# Side-chain changes in a nanobody against KaiA

KaiA is a component of the cyanobacterial circadian clock, in which it stimulates the phosphorylation of KaiC.

Target sequence, which may be a single domain: MTRADQRALLQQLKLDYRQILISYFIPDTASPEKIDKFINALFCASIPVPQIIEMHMELIDEFSTQLKLEGRSDETLLDYRLTLIDILAHLCELYRRSLPR

Starting nanobody (VHH): QVQLVESGGGLVQPGGSLRLSCVASGFTLSTSTNVVIGWFRQAPGKEREGLSRIYNIREDTTSYSDSVKGRFTISRDNAKNTVYLQMNSLKPEDTAVYYCARGSELARRVGDFQYWGQGTQVTVSS

A model of the two together, with the target as the first chain:
Amino acid sequence: MTRADQRALLQQLKLDYRQILISYFIPDTASPEKIDKFINALFCASIPVPQIIEMHMELIDEFSTQLKLEGRSDETLLDYRLTLIDILAHLCELYRRSLPR
Amino acid sequence: QVQLVESGGGLVQPGGSLRLSCVASGFTLSTSTNVVIGWFRQAPGKEREGLSRIYNIREDTTSYSDSVKGRFTISRDNAKNTVYLQMNSLKPEDTAVYYCARGSELARRVGDFQYWGQGTQVTVSS
Repeated sequence: MTRADQRALLQQLKLDYRQILISYFIPDTASPEKIDKFINALFCASIPVPQIIEMHMELIDEFSTQLKLEGRSDETLLDYRLTLIDILAHLCELYRRSLPR
Repeated sequence: QVQLVESGGGLVQPGGSLRLSCVASGFTLSTSTNVVIGWFRQAPGKEREGLSRIYNIREDTTSYSDSVKGRFTISRDNAKNTVYLQMNSLKPEDTAVYYCARGSELARRVGDFQYWGQGTQVTVSS
């Protein structure tokens, strides 16, 4: 995979994760299917956990900047840590199940 | 300048249907992936309330308040730079001035939307 291909894949995954986080702001649009699809994409592409965390932190920074421009508090962004924990826990279980024995 | 213009309001009998239009100018709906367009209404003596929202993050995502879910459908036409609200099974309590508004993708409440149309009157007479 070229550096350009890797960068394009990470940008696509970032857009998918952005949609998952925005679903927190749209109560009747939360979708376990979107979260499961995203987790499977991370697993199949062997995305390192540090890059997943970086992607999360980049999005939180972007959201915080936007809320400041709107004159709004960014306190609710802390709740997104629960979404990250849920994703990492499911990903960890996928790796555990893929181990020999 | 960002502008939103509503149209399609009018008088309708209970059980009837109307389609409202919100024509956007000053920005392009198809390329503005960090904004939300919402429909709101305000009945006489009541506070403005949110009805439906459409987001374009990667693909269109829609949401509805409980009072209109199943009866109202939000959609958009990128070629016409227009957002629609299809209102079916109208009730007298749906009588209000209807507004479209633009906010960031993080907008939730009325106060989070910065750009508003002038409104269009919908009257459902019993």

The site on KaiA spans helices and adjoining loops, mixing hydrophobic residues (Ile22, Phe25, Ile26, Phe63, Leu67) with charged ones (Asp16, Arg18, Asp28, Glu70, Arg72). The nanobody meets it mainly through its CDR2 and CDR3 loops. Residues are numbered sequentially along each chain, without an antibody scheme.

All structures and binding effects described here are computed, and none has been measured. Each mutant is made from, and compared with, the best design up to that point, called the parent.

## I57E

Ile57 in the nanobody's CDR2 rests against KaiA Arg18, Gln19 and Ile22, and is changed to glutamate. For this mutant, predicted binding deteriorates sharply, and the parent is kept. No reliable pose emerges. In this parent's CDR2, exchanging a hydrophobic contact for a charge may cost more than the nearby KaiA arginine can repay.

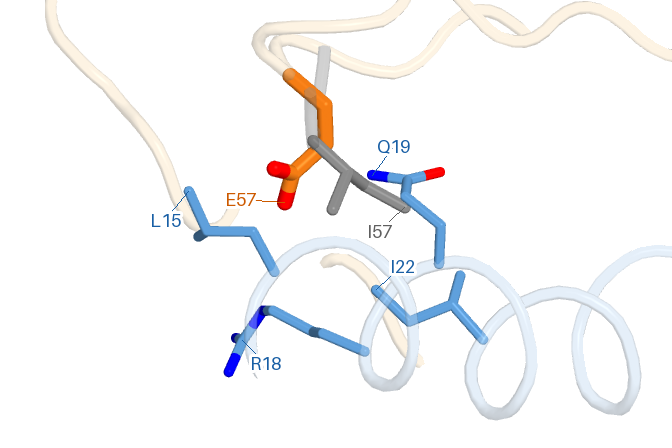
I57E beside KaiA Leu15, Arg18, Gln19 and Ile22, with the old side chain gray, the new one orange and target residues blue. Throughout, dashed lines are the polar contacts of just the one model drawn; a bond that most other predictions lack is treated as absent in the text.

## S104I

Ser104 in CDR3, which touches KaiA Gln66 and hydrogen-bonds to Glu70, becomes isoleucine. The computed verdict on S104I is a probable severe impairment. The mutant cannot be placed with confidence and is dropped. Isoleucine removes the hydroxyl and adds branched bulk, and either could be at fault.

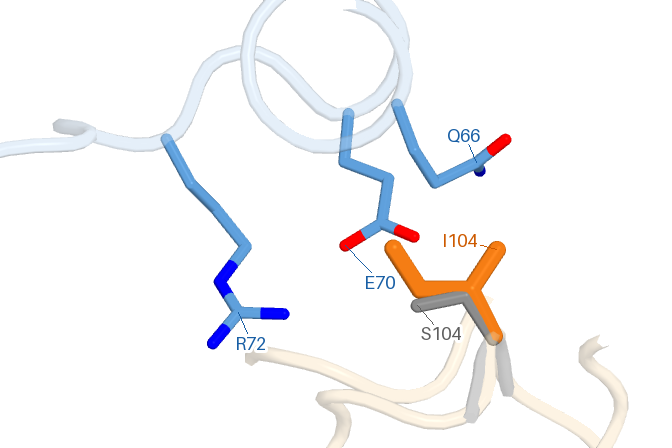
S104I laid onto the parent's pose, with KaiA Gln66, Glu70 and Arg72.

## S104G

The same serine, partner to KaiA Gln66 and Glu70, now becomes glycine. It would seem that S104G leaves predicted affinity lower, and serine stays. The pose is again uncertain, although the penalty is smaller than with isoleucine. Glycine cannot crowd its neighbors, which suggests that the hydroxyl itself matters, or that added flexibility unsettles the loop.

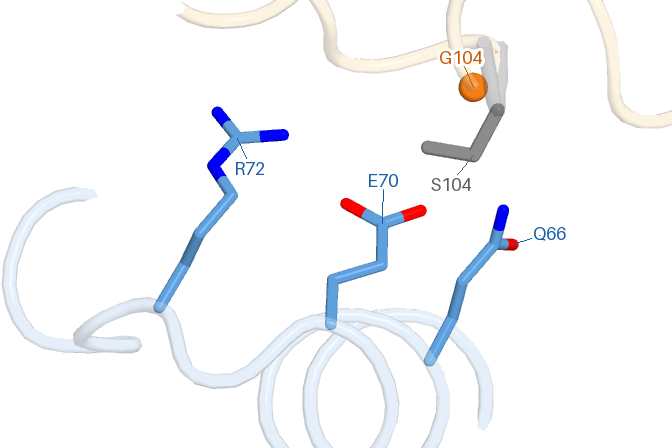
S104G with KaiA Gln66, Glu70 and Arg72.

## Y55R

Tyr55 in CDR2 lies against KaiA Ile22 and Ile26, and is replaced by arginine. In the presence of Y55R, modelled binding appears greatly diminished. No dependable complex is obtained, and the tyrosine is retained. Two isoleucines offer a good surface for an aromatic ring, but probably little compensation for stripping water from a guanidinium group.

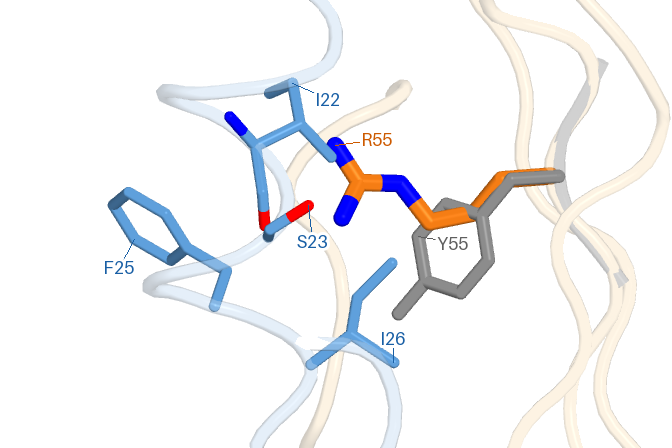
Y55R laid onto the parent's pose, with KaiA Ile22, Ser23, Phe25 and Ile26.

## E105S

Glu105 in CDR3 forms a salt bridge with KaiA Arg18 and leans on both that residue and Ile22. It is shortened to serine. For the E105S mutant, computed binding probably deteriorates a great deal, so the parent stands. Its placement is unresolved. Serine gives up both charge and reach, and this mutant alone cannot say which loss matters.

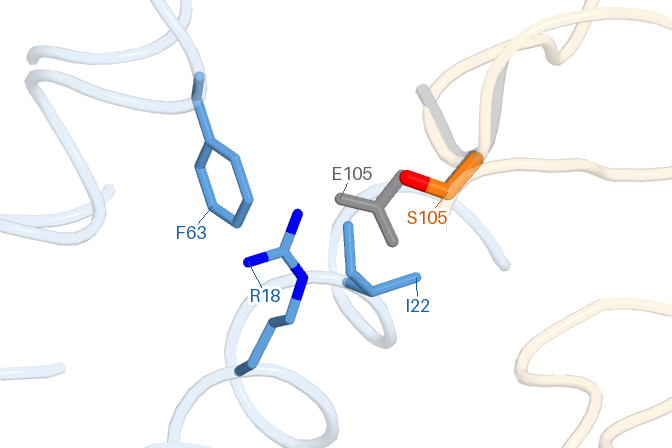
E105S superimposed on the parent's pose, with KaiA Arg18, Ile22 and Phe63.

## I57L/L106T

Two nanobody residues change together. Ile57, against KaiA Arg18, Gln19 and Ile22, becomes leucine. Leu106 in CDR3, which nestles among KaiA Phe25, Phe63 and Leu67 and makes a backbone hydrogen bond to Arg72, becomes threonine.

The prediction for I57L/L106T is a large impairment, with no trustworthy pose, and neither change is kept. A short, polar threonine would plausibly underfill the hydrophobic patch, but the altered branching at position 57 may share the blame.

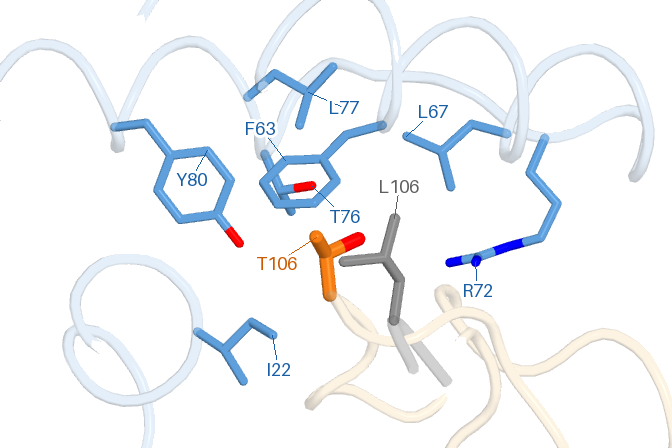
L106T with KaiA Ile22, Phe63, Leu67, Arg72, Thr76, Leu77 and Tyr80.

## E59D/D112E

Glu59 in CDR2, which only grazes KaiA Gln19 and Lys34, becomes aspartate. Asp112 in CDR3, salt-bridged to KaiA Arg72, becomes glutamate. It would seem that the pair leaves predicted affinity about where it was, and the parent is unchanged.

The nanobody's Asp59 gains a hydrogen bond to KaiA Gln19 and a salt bridge with Lys34, while its Glu112 preserves the pairing with KaiA Arg72. In CDR3, Arg108 acquires a hydrogen bond to the backbone of KaiA Ile22, but both Leu106 and Arg108 lose their packing against KaiA Phe25. The gains and losses may cancel.

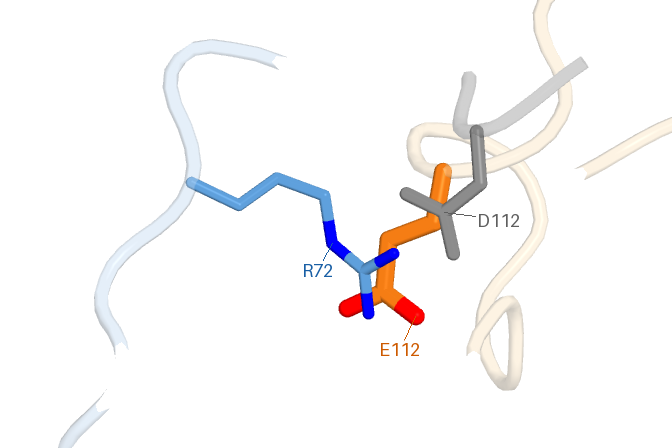
D112E beside KaiA Arg72.

## L106W

The nanobody's Leu106, seated among KaiA Phe25, Phe63 and Leu67, is enlarged to tryptophan. With L106W present, modelled binding appears much diminished, and leucine stays. No convincing arrangement of the two proteins is found. Hydrophobicity alone seems insufficient: the indole may be too large to fit while the backbone keeps its hydrogen bond to KaiA Arg72.

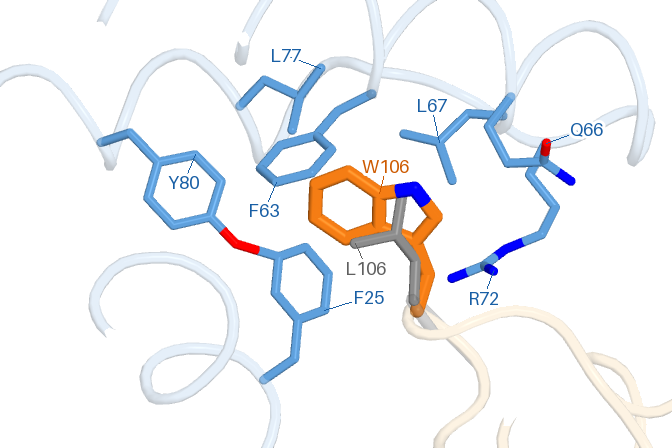
L106W laid onto the parent's pose, with KaiA Phe25, Phe63, Gln66, Leu67, Arg72, Leu77 and Tyr80.

## T61L

Thr61 in CDR2, which hydrogen-bonds to KaiA Gln19, becomes leucine. For the T61L mutant, predicted binding improves, and it becomes the parent. Leu61 gives up the hydrogen bond and settles against KaiA Ser23. A hydrogen bond that competes with water often yields little net energy, so the surface buried by leucine may be worth more.

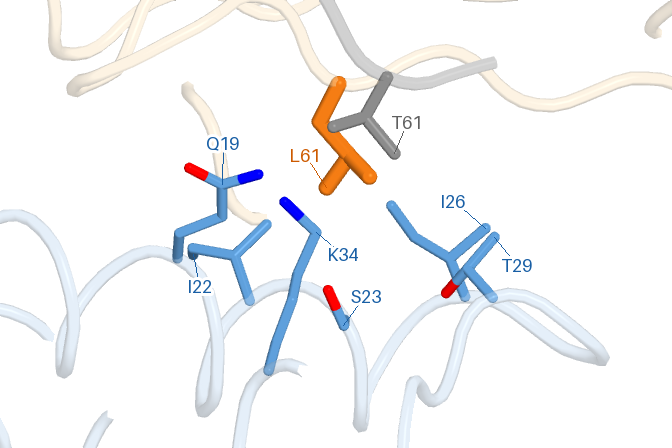
T61L with KaiA Gln19, Ile22, Ser23, Ile26, Thr29 and Lys34.

## N56L/R58Y

In CDR2, Asn56, which has no persistent contact with the target, becomes leucine. Nearby Arg58, which lies along KaiA Gln12, Leu15 and Asp16 and forms a salt bridge with the last, becomes tyrosine. The computed verdict on N56L/R58Y is a probable improvement, and both changes join T61L in the parent.

Tyr58 covers KaiA Leu15 and hydrogen-bonds to Asp16. The nanobody's Leu56 still makes no lasting contact, and its Ile57 slips off KaiA Ile22. Tyrosine may suit a spot with adjacent nonpolar and polar partners, or leucine may help shape the loop. The two contributions cannot be separated.

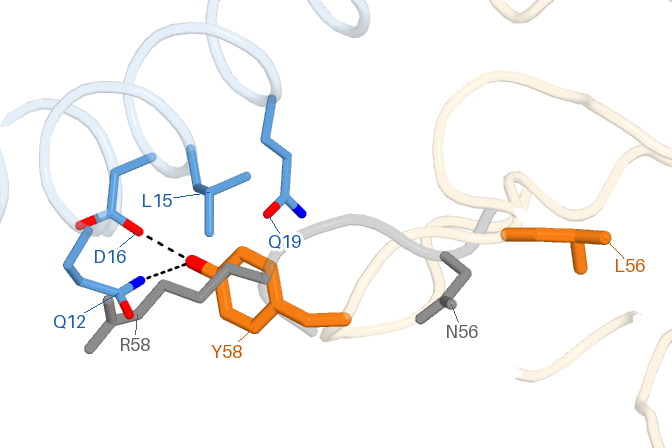
R58Y and N56L with KaiA Gln12, Leu15, Asp16 and Gln19.

## E105V

The nanobody's Glu105, still paired with KaiA Arg18 and touching Ile22, is changed to valine. It would seem that E105V leaves expected affinity roughly where it was, and glutamate is retained.

Val105 loses the salt bridge but keeps the contact with KaiA Ile22. Elsewhere in the nanobody, Thr33 gains a backbone hydrogen bond to KaiA Arg18, Asn34 bonds to KaiA Gln66, Ile57 returns to KaiA Ile22, and Arg108 leaves KaiA Phe25. Set beside the serine mutant, this suggests that the charge is dispensable if the side chain supplies enough packing.

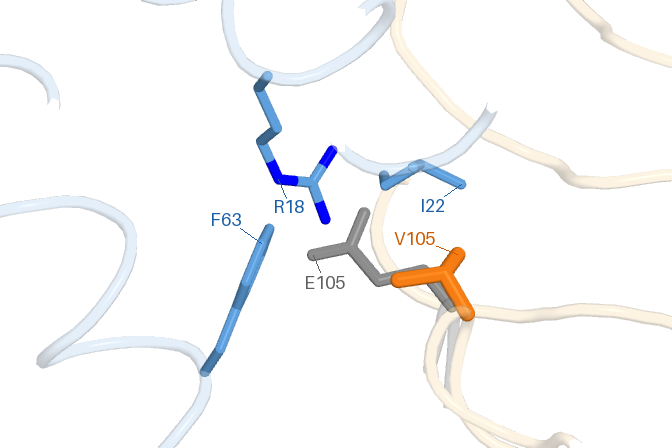
E105V with KaiA Arg18, Ile22 and Phe63.

## S104Q

Glutamine replaces the nanobody's Ser104, next to KaiA Gln66 and hydrogen-bonded to Glu70. In the presence of S104Q, computed binding appears severely diminished. The mutant has no credible pose and is set aside. Glutamine can donate hydrogen bonds, so polarity is apparently not enough. Together with isoleucine and glycine, it points to a need for a donor that is also small.

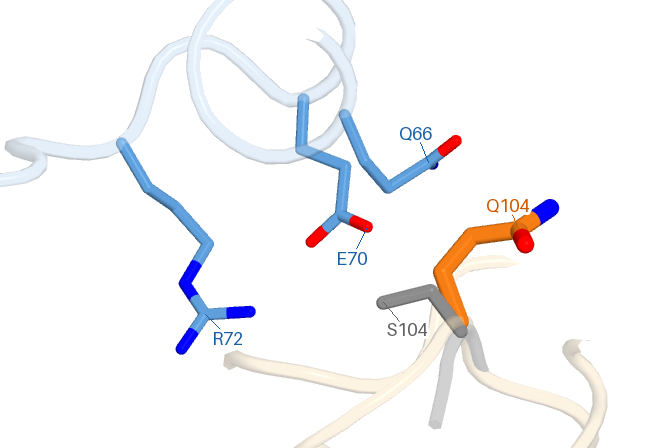
S104Q superimposed on the parent's pose, with KaiA Gln66, Glu70 and Arg72.

## R108G

Arg108 in CDR3, which rests on KaiA Phe25, is reduced to glycine. For the R108G mutant, modelled binding probably deteriorates, and arginine stays. Gly108 merely brushes KaiA Arg72. The likely cost is the lost cover over the aromatic ring, perhaps compounded by a looser loop.

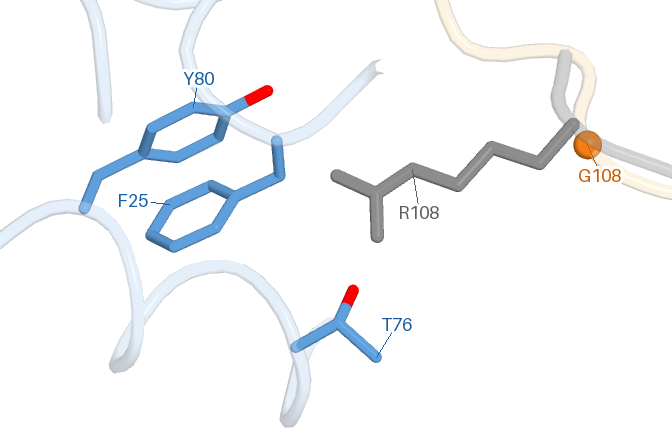
R108G with KaiA Phe25, Thr76 and Tyr80.

## T62Q

Thr62 in CDR2, in marginal contact with KaiA Thr29, becomes glutamine. The prediction for T62Q is a probable wash, and the change is not adopted. Gln62 only skims KaiA Asp28 and Thr29. One polar side chain presumably serves as well as the other at the edge of the interface.

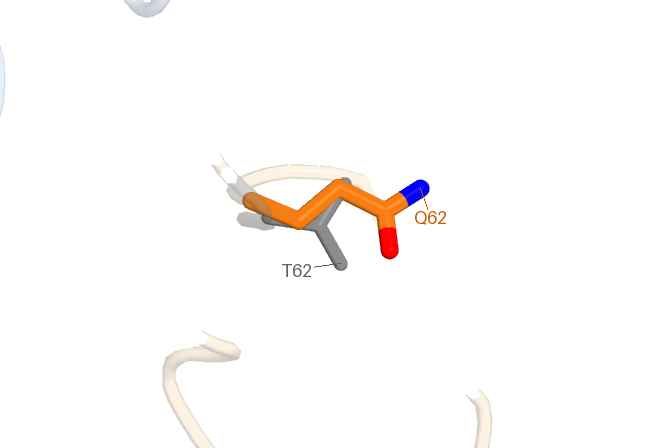
T62Q, with no KaiA residue near enough to be drawn.

## I57E with N56L/R58Y/T61L

The nanobody's Ile57 is again changed to glutamate, now in a parent where it rests only on KaiA Gln19. It would seem that I57E here leaves predicted affinity higher, and the mutant becomes the parent.

Glu57 itself makes only glancing contact with KaiA Arg18, but other nanobody residues shift. Asn34 gains a hydrogen bond to KaiA Gln66, Tyr58 gains one to KaiA Arg18, and Arg108 forms a salt bridge with KaiA Asp79. Packing is lost between Tyr55 and KaiA Ile26, and between Ser104 and KaiA Gln66.

The glutamate's own contacts do not explain the gain. The same change is strongly disfavored in the starting design, so its effect evidently depends on the surrounding CDR2. With the isoleucine already less engaged, replacing it may cost little and allow a better overall seating.

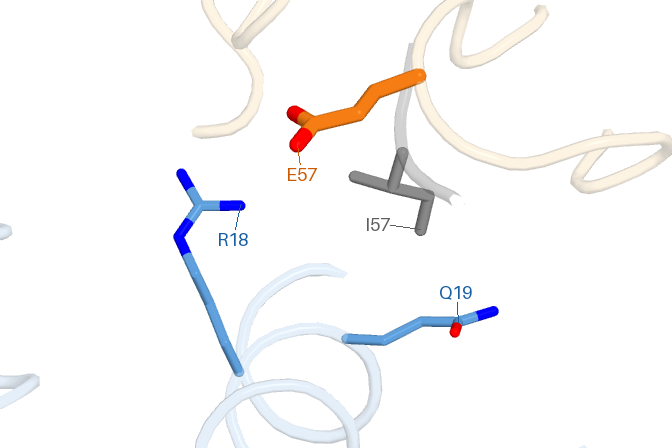
I57E with KaiA Arg18 and Gln19.

## E105S/V110A

In CDR3, Glu105, which pairs with KaiA Arg18 and touches Ile22, becomes serine, while Val110, which has no consistent target contact, becomes alanine. With both present, modelled binding appears greatly diminished, and neither is kept. The pose is indeterminate. The earlier E105S mutant makes serine the likelier cause, as it probably offers neither glutamate's charge nor valine's packing, though V110A may contribute.

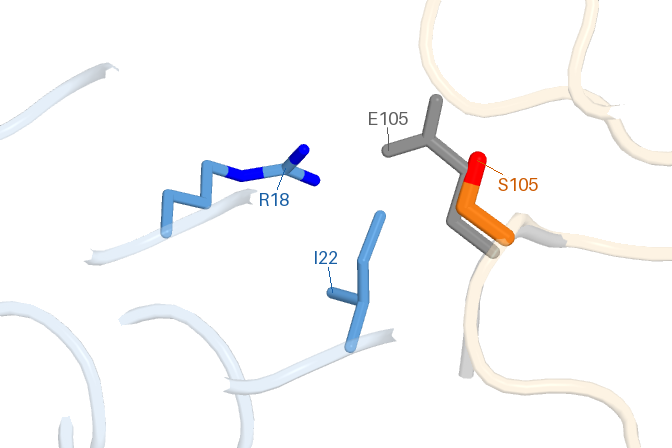
E105S laid onto the parent's pose, with KaiA Arg18 and Ile22.

## D112Q

The nanobody's Asp112, held against KaiA Arg72 in a salt bridge, becomes glutamine. For the D112Q mutant, predicted binding deteriorates steeply, and the parent stands. No reliable geometry is available. Glutamate, of similar size to glutamine, is tolerated in the E59D/D112E mutant, so the missing negative charge is the probable cause.

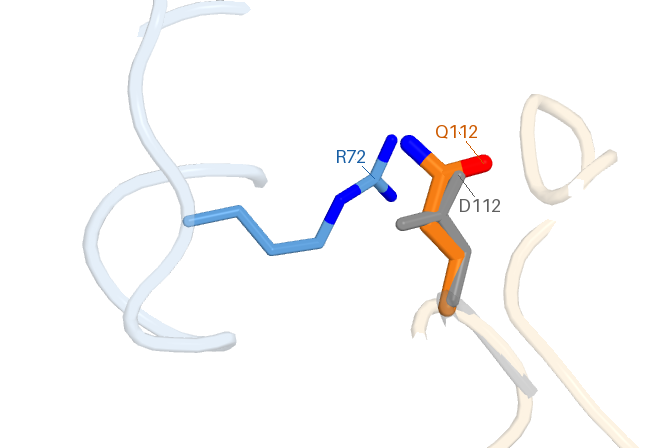
D112Q superimposed on the parent's pose, beside KaiA Arg72.

## N56L/I57E/R58Y/T61L and the preferences of the site

The best design of the series carries N56L/I57E/R58Y/T61L, all in CDR2. Its predicted binding is far better than that of the start, and its interface is modelled with moderate confidence.

Final nanobody: QVQLVESGGGLVQPGGSLRLSCVASGFTLSTSTNVVIGWFRQAPGKEREGLSRIYLEYEDLTSYSDSVKGRFTISRDNAKNTVYLQMNSLKPEDTAVYYCARGSELARRVGDFQYWGQGTQVTVSS

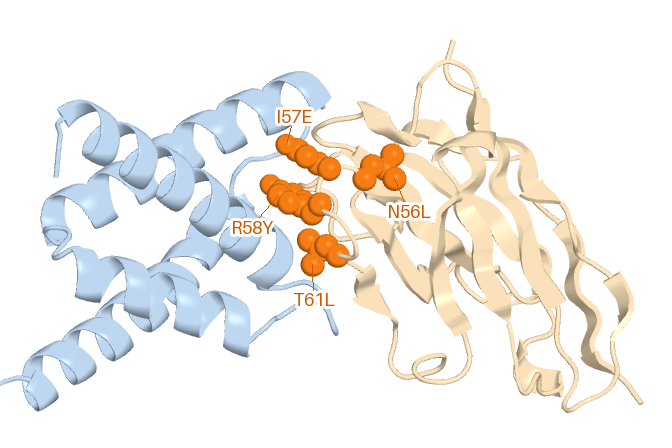
The whole final complex, with KaiA pale blue, the nanobody pale orange and the side chains that differ from the start as orange spheres.

In CDR3, the predictions favor closely matched side chains. Position 104 calls for a small hydrogen-bond donor facing KaiA Glu70. Position 105 needs enough bulk to reach KaiA Ile22, whether as valine or as a glutamate that also pairs with KaiA Arg18. Leucine at 106 fits against KaiA Phe63, Gln66 and Leu67. Arginine at 108 lies over KaiA Phe25 and Ile26 while bonding to Asp79 and Tyr80, and an acid at 112 answers KaiA Arg72.

In CDR2, they favor tyrosine at 55 against KaiA Ile22 and leucine at 61, which ends up on KaiA Thr29. Tyrosine at 58, introduced with leucine at 56, finally lies on KaiA Gln19 and Ile22 and hydrogen-bonds to Arg18. Glutamate at 57 is favored only in the remodelled loop. The nanobody's Asn34, Arg53, Ser63 and Lys69 add contacts, including a salt bridge from Lys69 to KaiA Asp28, but their importance is untested.

The predictions argue against arginine at nanobody position 55, bulk or glycine at 104, serine at 105, tryptophan and possibly threonine at 106, glycine at 108, and loss of the charge at 112.